# Reading a nanobody interface on a TonB family protein

The target is a TonB family protein from Cellvibrionales, possibly a single domain of it. Nothing here has been made or assayed: every structure and every effect on binding is computed.

Target sequence: MRKLVSCFSSLLMLFSYSVYAREFCEDEVPIKSVPPAYPRIESPVGHSGYVVIEFIIDYKGEVTSPKVVVAVSEPTGRFAEPFAEAAIAALNQWSYEPRQIACESSQKFVFELTE

Starting nanobody: QVQLVESGGGLVQAGGSLRLSCAASGRIFSSKDLGWFRQAQGKEREFVATILRRSSEQYYTNSVKGRFTISRDDATNTVYLQMNSLKPEDTAIYYCAAEGPYDGFTNGFDYGFDYWGQGTQVTVSS

Folding the sequences together gives this model.
């Protein structure tokens, strides 16, 4: 059950305003994407984690208004903010197909130290 | 203007359970990402759980995964945090948070959350 579809159906009557009226994207695939760079921070142990970013794909297919909603790192939380910064920097370089109406999307970025 | 008020904190023995509630004033609560954060004495505020508006998808910091559950009731403008199998390490002030009106460029400090409650103390004794 999609929350926004319910909100759009009921939104003519829902209590939200401009933000809630915005359409959710449907499985948009970027036409340009780059992975985030692993942060260069001295640490006695490697860290891994993930970041979830919500953003808007505008009518030109560009990423706008990125917002970090989750940032996790382990074994400590020390890398959560660096991971989030790296993910934002990568996402800002992404692009999508142009469209008639801006939509809200989200992306999970995983950080692993595989070496 | 949104105000958030947490309740349900208190003193509990290790292994016990608590349910935190956060009531919001204002009409835009149902259109926002919601979360819980905590701050132990002498430490920085840390992420605990988030429930997203888009899909109601839930995310948890690893130390609480499987023990804590975030949920929301949009009809009553309330977000909950059910905390089970509590440990002394869970002792902290717990803050309810809601997504701000704009611009998730908050430099990552508050994870795009601009509205914060006053906090409720949770103390887990060993």
């Amino acid at each position: 059950m999609r929350k926004l579809v319910s909100c759009f159906s009921s939104l003519l009557m829902l209590f939200s305003y401009s933000v809630y009226a915005r359409e959710f994207c449907e499985d948009e695939v970027p036409i340009k994407s780059v992975p985030p760079a692993y942060p260069r921070i001295e640490s006695p142990v490697g860290h891994s984690g993930y970041v979830v970013i919500e953003f808007i794909i505008d009518y030109k297919g560009e990423v706008t208004s990125p917002k970090v909603v989750v940032a996790v790192s382990e074994p400590t939380g020390r890398f959560a903010e660096p991971f989030a910064e790296a993910a934002i920097a990568a996402l800002n370089q992404w692009s999508y197909e142009p469209r008639q109406i801006a939509c809200e999307s989200s992306q999970k970025f995983v950080f692993e130290l595989t070496e | 203007q949104v105000q958030l008020v947490e309740s349900g904190g208190g003193l509990v023995q290790a292994g016990g359970s608590l349910r935190l509630s956060c009531a919001a004033s204002g009409r835009i609560f149902s259109s926002k990402d919601l979360g819980w954060f905590r701050q132990a004495q002498g430490k920085e505020r840390e992420f605990v759980a988030t429930i997203l508006r888009r899909s109601s998808e839930q995310y948890y910091t690893n130390s609480v995964k499987g023990r804590f559950t975030i949920s929301r009731d949009d009809a009553t403008n309330t977000v909950y945090l059910q905390m089970n199998s509590l440990k002394p390490e869970d002792t902290a002030i717990y803050y309810c948070a809601a997504e701000g009106p704009y611009d998730g460029f908050t430099n990552g400090f508050d994870y795009g959350f601009d509205y914060w409650g006053q906090g409720t103390q949770v103390t887990v004794s060993s």

Residues are numbered sequentially along each chain, not by an antibody scheme. Mutated residues always belong to the nanobody, and the partners they touch to the target.

The starting design lies across the target's strands. Its Phe47, Leu52, Tyr59 and Tyr111 cover a largely nonpolar patch that includes target Val52, Val69 and Val70. Nanobody Glu99 forms a salt bridge with target Lys67, and nanobody Arg53 with target Glu104. Each mutant is compared with the incumbent, the best design so far.

## CDR1 and CDR3 on the strands and helix

In CDR1, Lys32 has no steady contact and Asp33 sits near target Glu54. What follows from Lys32 to Arg with Asp33 to Phe?

Result: Predicted affinity is higher, and this mutant becomes the incumbent. Arg32 lies against target Glu54 and Glu104 and hydrogen-bonds to Ser65, while Phe33 covers Glu54, Lys67 and Val69. The pose shifts, letting the backbone of nanobody Gly100 and Tyr102 bond to target Lys67. Replacing a repelled acid with a ring probably helps, though the two mutations share the credit.

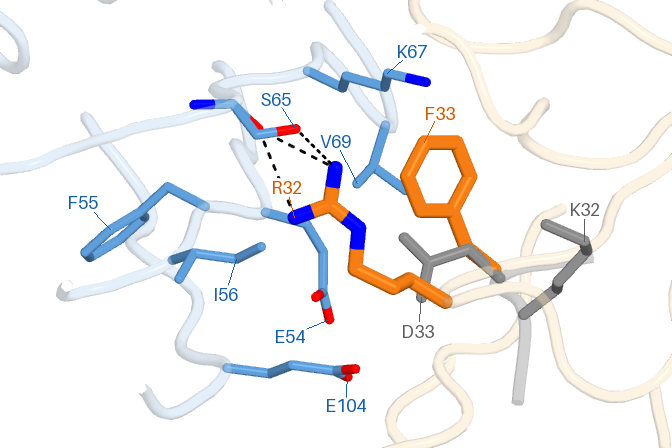
Lys32 to Arg and Asp33 to Phe near target Glu54, Ser65 and Lys67, with the old binder laid onto the new pose, old side chains gray, new ones orange and target residues blue. Only one of the repeated predictions is pictured each time, with dashes for its possible hydrogen bonds; the text counts only contacts that most of the models share.

In CDR3, Glu99 rests on target Lys67 and pairs with its charge, while Thr106 has no steady partner. How does Glu99 to Asp with Thr106 to Trp fare?

Result: Predicted affinity is lower. Trp106 reaches target Val68 and helix residues Glu81, Ala84, Glu85 and Ile88. The shorter Asp99 keeps the salt bridge but loses the packing, which may cost more than the tryptophan adds.

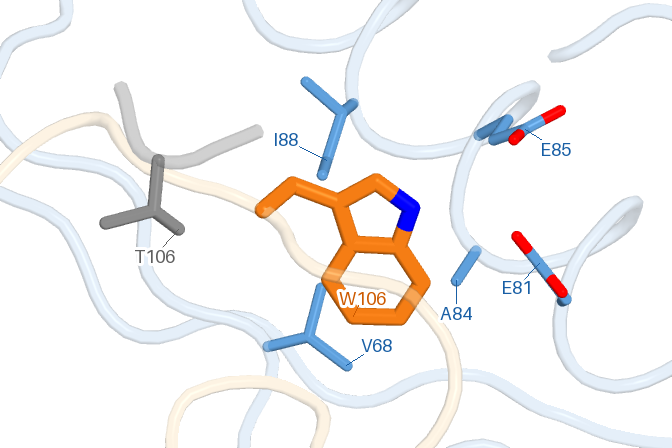
Thr106 to Trp beside target Val68, Ala84 and Ile88.

Arg32 hydrogen-bonds to target Ser65, and the Gly100 backbone to target Lys67. What do Arg32 to His and Gly100 to Lys do?

Result: Predicted affinity falls sharply, and no reliable binding mode emerges. Histidine lacks arginine's reach, and the new lysine would bring positive charge near target Lys67. Either could be responsible.

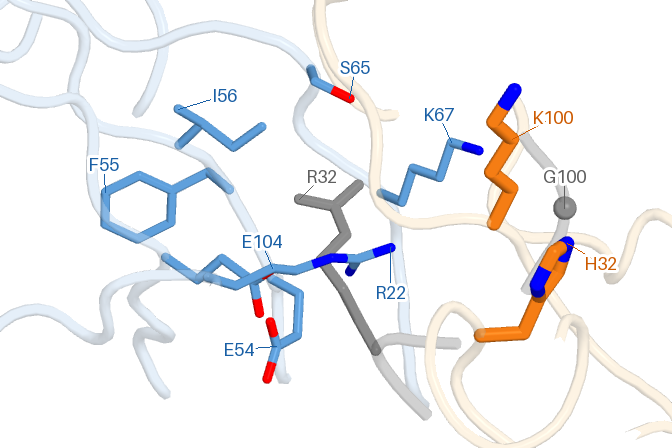
Arg32 to His and Gly100 to Lys, overlaid on the incumbent's pose near target Glu54, Ser65 and Lys67.

Gly112 in CDR3 makes a backbone-to-backbone hydrogen bond with target Val68. What if Gly112 to Ser accompanies Thr106 to Trp, at the unengaged position tried earlier?

Result: Predicted affinity is essentially unchanged, so the incumbent stays. Trp106 touches target Val68 and Ala84, and Ser112 bonds to the Val68 backbone. This hints that Asp99 caused the earlier loss, unless the serine offsets a cost of the tryptophan.

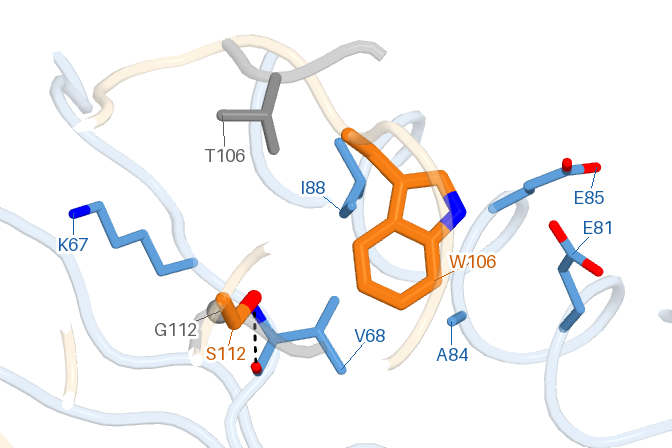
Thr106 to Trp and Gly112 to Ser beside target Val68 and Ala84.

Tyr111 in CDR3 covers target Val68, Val70 and Ala71 and bonds to the Ala71 backbone, while Glu99 pairs with Lys67. What comes of Glu99 to Gly with Tyr111 to Asp?

Result: The mutant has much lower predicted affinity and no dependable pose. It gives up a salt bridge and puts an acid by a nonpolar patch, two plausible costs that cannot be separated here.

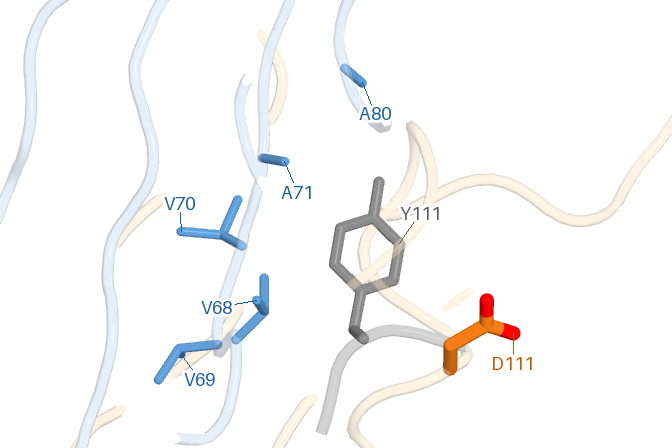
Tyr111 to Asp, overlaid on the incumbent's pose near target Val68, Val70 and Ala71.

Phe105 in CDR3 only grazes target Ile88, whereas Tyr111 lies along the strand. Where do Phe105 to Tyr and Tyr111 to Asn leave the design?

Result: Predicted affinity holds about level, and neither mutation is kept. Asn111 just brushes target Val68, but Tyr105 settles against Val68, Glu85 and Ile88. A gain at the helix may balance a loss on the strand, so a ring at 111 is not indispensable.

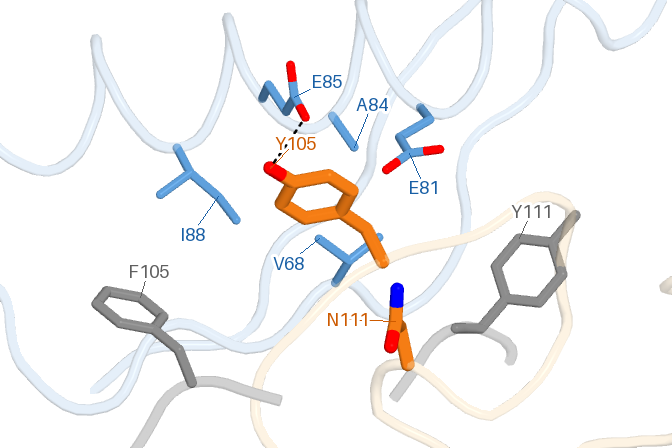
Phe105 to Tyr and Tyr111 to Asn near target Val68, Glu85 and Ile88, with the old binder laid onto the new pose.

## Around the target's Lys67 to Val69 stretch

Phe33 sits on target Glu54, Lys67 and Val69, and Gly112 bonds to the Val68 backbone. What is the effect of Phe33 to Trp with Gly112 to Lys?

Result: Predicted affinity drops steeply, with no trustworthy complex. Both side chains grow in close quarters, so crowding is a likely cause, and target Lys67 may also repel the lysine.

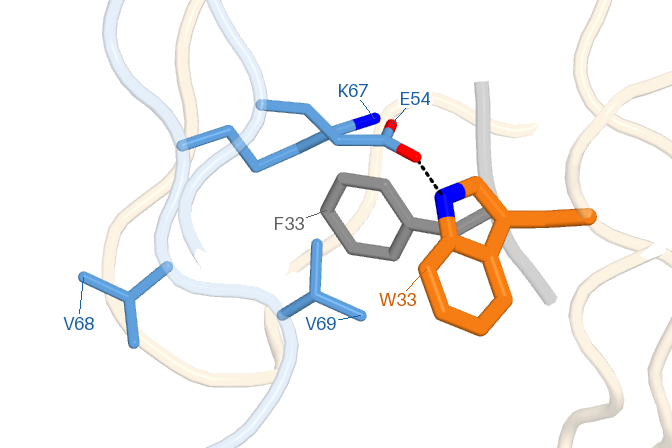
Phe33 to Trp beside target Glu54, Lys67 and Val69.

Leu52 in CDR2 touches target Val69, and Asp114 in CDR3 forms a salt bridge with Lys67. How does the design respond to Leu52 to Phe with Asp114 to Lys?

Result: No convincing pose is found, and predicted affinity is far lower. The charge reversal would turn attraction to target Lys67 into repulsion, and the phenylalanine may be too bulky.

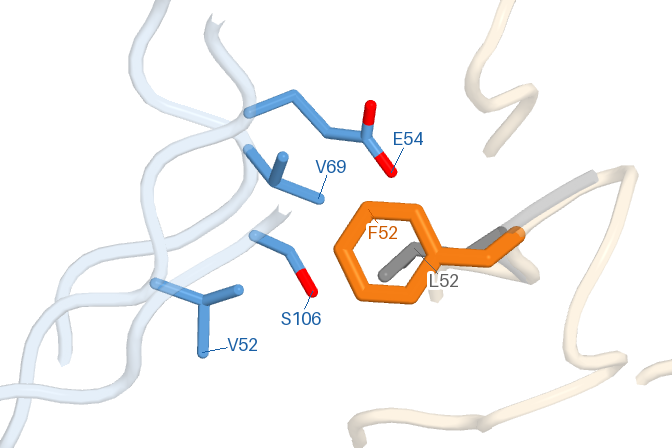
Leu52 to Phe, overlaid on the incumbent's pose near target Val52, Glu54 and Val69.

In CDR3, Asp110 has no steady contact and Phe113 skims target Val69. What happens with Asp110 to Gly and Phe113 to Tyr?

Result: Predicted affinity is much higher, making this the new incumbent. Tyr113 rests on target Val69 and hydrogen-bonds to its backbone, while Gly110 lightly touches Val68. The added hydroxyl plausibly anchors the ring, and glycine may help the loop settle, but neither mutation is tried alone.

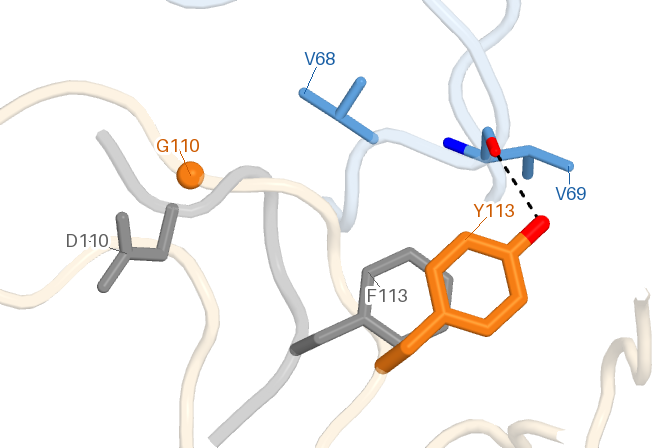
Phe113 to Tyr and Asp110 to Gly beside target Val68 and Val69.

Gly112 and Tyr113 now bond to the backbone of target Val68 and Val69, respectively. What results from Gly112 to Ser with Tyr113 to Ile?

Result: A large fall in predicted affinity comes with the loss of any reliable pose. Serine was tolerated at 112 earlier, so suspicion falls on isoleucine, which has neither the ring nor the hydroxyl.

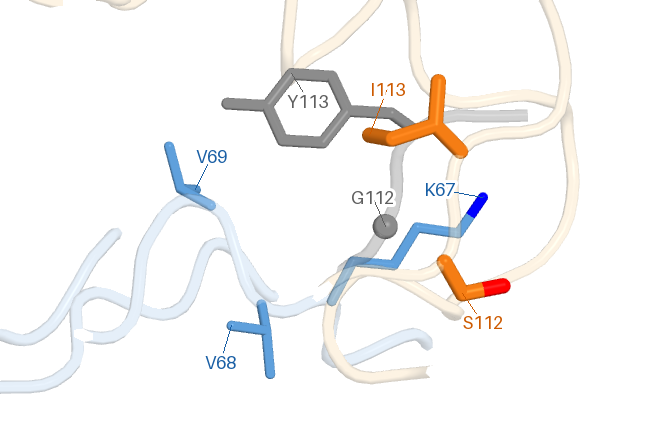
Gly112 to Ser and Tyr113 to Ile, overlaid on the incumbent's pose near target Lys67, Val68 and Val69.

## CDR2 and the surrounding contacts

Tyr59 in CDR2 lies on target Tyr50, Val52 and Val70, while Asp103 in CDR3 grazes Pro66 and Lys67. How does Tyr59 to Trp with Asp103 to Gln compare?

Result: This mutant has lower predicted affinity. Trp59 keeps the same partners and adds target Lys108, and Gln103 remains peripheral. The contacts do not explain the decline, though losing an acid near Lys67 might contribute.

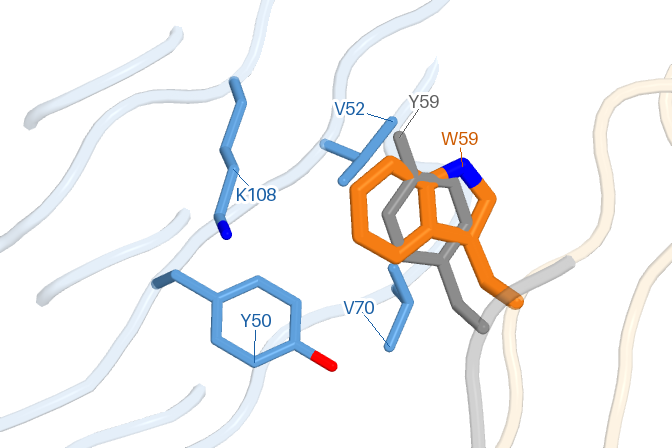
Tyr59 to Trp beside target Tyr50, Val52, Val70 and Lys108.

Phe33 covers target Glu54, Lys67 and Val69, and Asp103 sits at the rim by Pro66. What do Phe33 to Gly and Asp103 to Gly bring?

Result: Predicted affinity is far lower. Gly103 still brushes the same residues, but Gly33 has no steady contact. The pose shifts, and nanobody Arg32 loses its hold on target Glu54 and Ser65. The ring therefore seems to support neighboring contacts as well as its own.

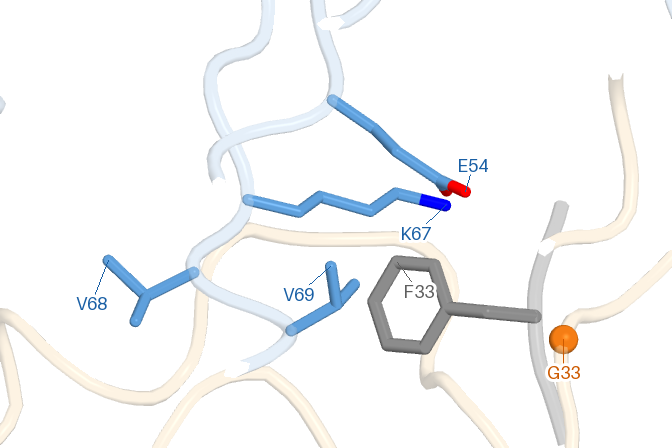
Phe33 to Gly beside target Glu54, Lys67 and Val69.

Arg54 in CDR2 touches target Phe24, Glu104 and Ser105 and bonds to Ser106, while Tyr115 in CDR3 has no steady partner. What about Arg54 to Met with Tyr115 to Lys?

Result: Predicted affinity barely moves, and the incumbent stands. Met54 lies against target Glu23, Phe24 and Glu104, Lys115 stays unengaged, and nanobody Arg32 gains a salt bridge with target Glu54. A positive charge appears unnecessary at nanobody position 54.

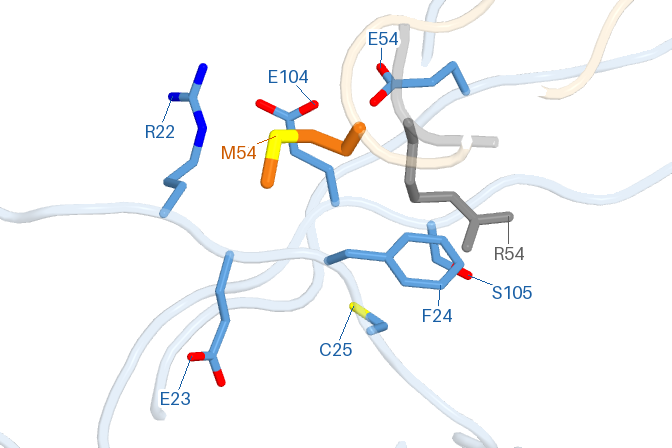
Arg54 to Met beside target Glu23, Phe24 and Glu104.

Arg54 still meets target Phe24, and Gly112 the Val68 backbone. What is the outcome of Arg54 to Leu with Gly112 to Ser?

Result: Higher predicted affinity makes this mutant the incumbent. Leu54 has the same partners as methionine did, and the Arg32 salt bridge appears again. Ser112 keeps the backbone pairing, adds another hydrogen bond to the target Val68 backbone and packs against Lys67 and Val68. Leucine's fit on Phe24 and serine's extra bond may both help.

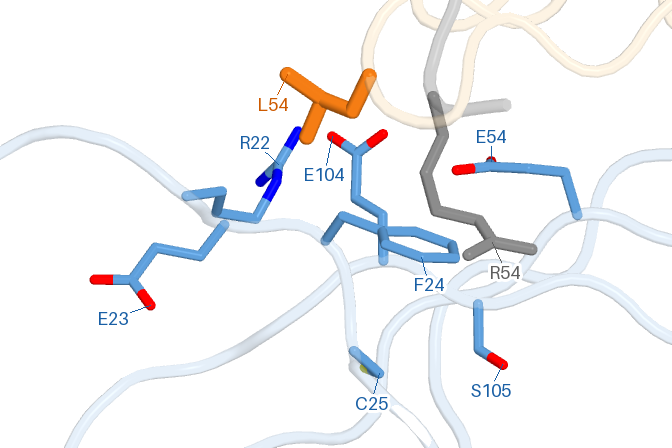
Arg54 to Leu beside target Glu23, Phe24 and Glu104.

## CDR3 along the target's valines

Gly110 lightly touches target Val68, Glu81 and Ala84, while Tyr111 spans Val69, Val70 and Ala71. How do Gly110 to Arg and Tyr111 to Arg perform?

Result: Predicted affinity is greatly reduced, and no credible pose remains. Despite the acids on the nearby helix, two long, charged side chains probably fit poorly against this mostly nonpolar strand.

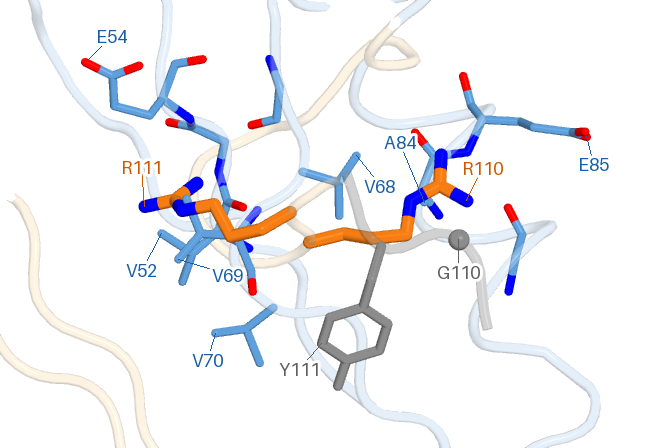
Gly110 to Arg and Tyr111 to Arg, overlaid on the incumbent's pose near target Val68, Val70 and Glu81.

Leu52 touches target Glu54 and Val69, and Ser112 sits against Lys67 and Val68. What follows from Leu52 to Phe with Ser112 to Asp?

Result: The mutant's predicted affinity is much lower. Asp112 keeps serine's contacts and Phe52 adds target Val52 and Ser106, while nanobody Arg32 loses a bond to the target Glu54 backbone. That hardly explains so large a drop. Phe52 features in two heavy losses, which suggests crowding, but burying an acid at 112 could also be costly.

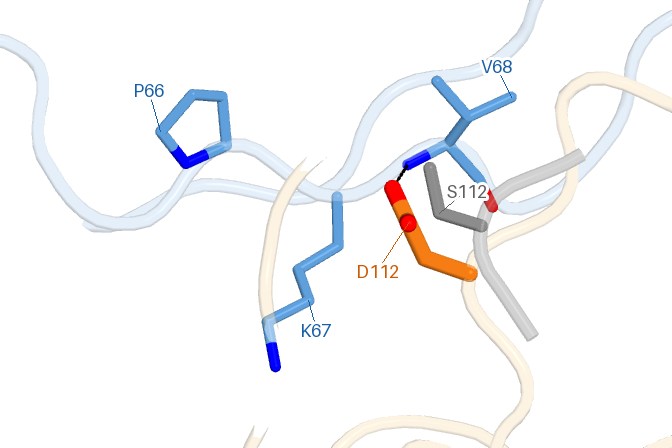
Ser112 to Asp beside target Pro66, Lys67 and Val68.

Tyr111 and Tyr113 both lie on the strand, bonding to the backbone of target Ala71 and Val69, respectively. What happens with Tyr111 to Met and Tyr113 to Met?

Result: Predicted affinity is far lower, with no dependable binding mode. Methionine is nonpolar but offers no ring or hydroxyl. Since position 111 once tolerated asparagine, losing Tyr113 may matter more.

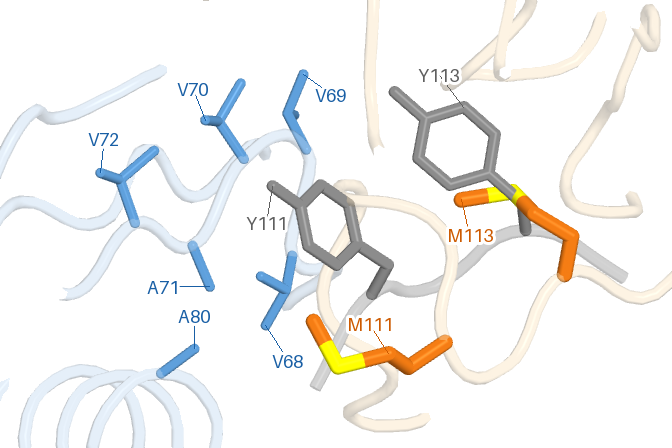
Tyr111 to Met and Tyr113 to Met, overlaid on the incumbent's pose near target Val69, Val70 and Ala71.

## What this target wants from a binder

The best design carries Lys32 to Arg, Asp33 to Phe, Arg54 to Leu, Asp110 to Gly, Phe113 to Tyr and Gly112 to Ser. Its interface is modelled with confidence, and its predicted affinity is far higher than the starting design's.

Final nanobody: QVQLVESGGGLVQAGGSLRLSCAASGRIFSSRFLGWFRQAQGKEREFVATILRLSSEQYYTNSVKGRFTISRDDATNTVYLQMNSLKPEDTAIYYCAAEGPYDGFTNGFGYSYDYWGQGTQVTVSS

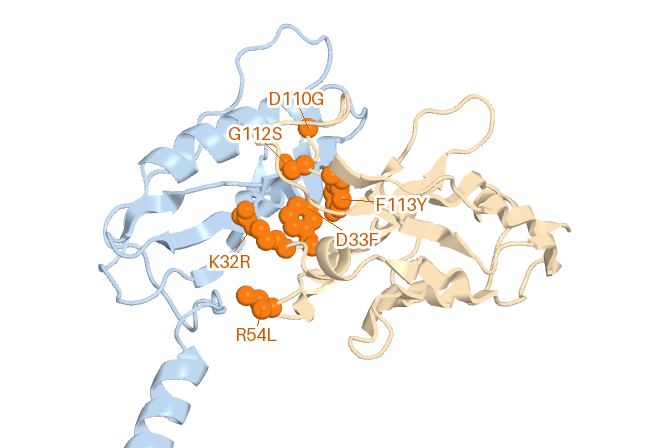
The whole final complex, with the target pale blue, the binder pale orange and side chains that differ from the start as orange spheres.

The predictions favor a binder that covers the target strand from Lys67 to Ala71 and hydrogen-bonds to its backbone. In CDR3, that means tyrosine at 113, a small, uncharged residue at 112 and glycine at 110. Tyr111 extends the coverage, Phe105 meets the helix, and Glu99 pairs with target Lys67.

In CDR1, they favor arginine at 32 to reach target Glu54 and Ser65, supported by phenylalanine at 33. In CDR2, they favor leucine at 52 on target Val69, leucine at 54 on Phe24, and tyrosine at 59 on Val52 and Val70.

They disfavor removing acids or adding positive charge in CDR3 near target Lys67, placing charged side chains at nanobody positions 111 and 112, enlarging 33 or 52, and losing the rings at 33 and 113. Because every mutant carries paired mutations, these single-position preferences are inferences. Extra contacts alone do not ensure higher predicted affinity.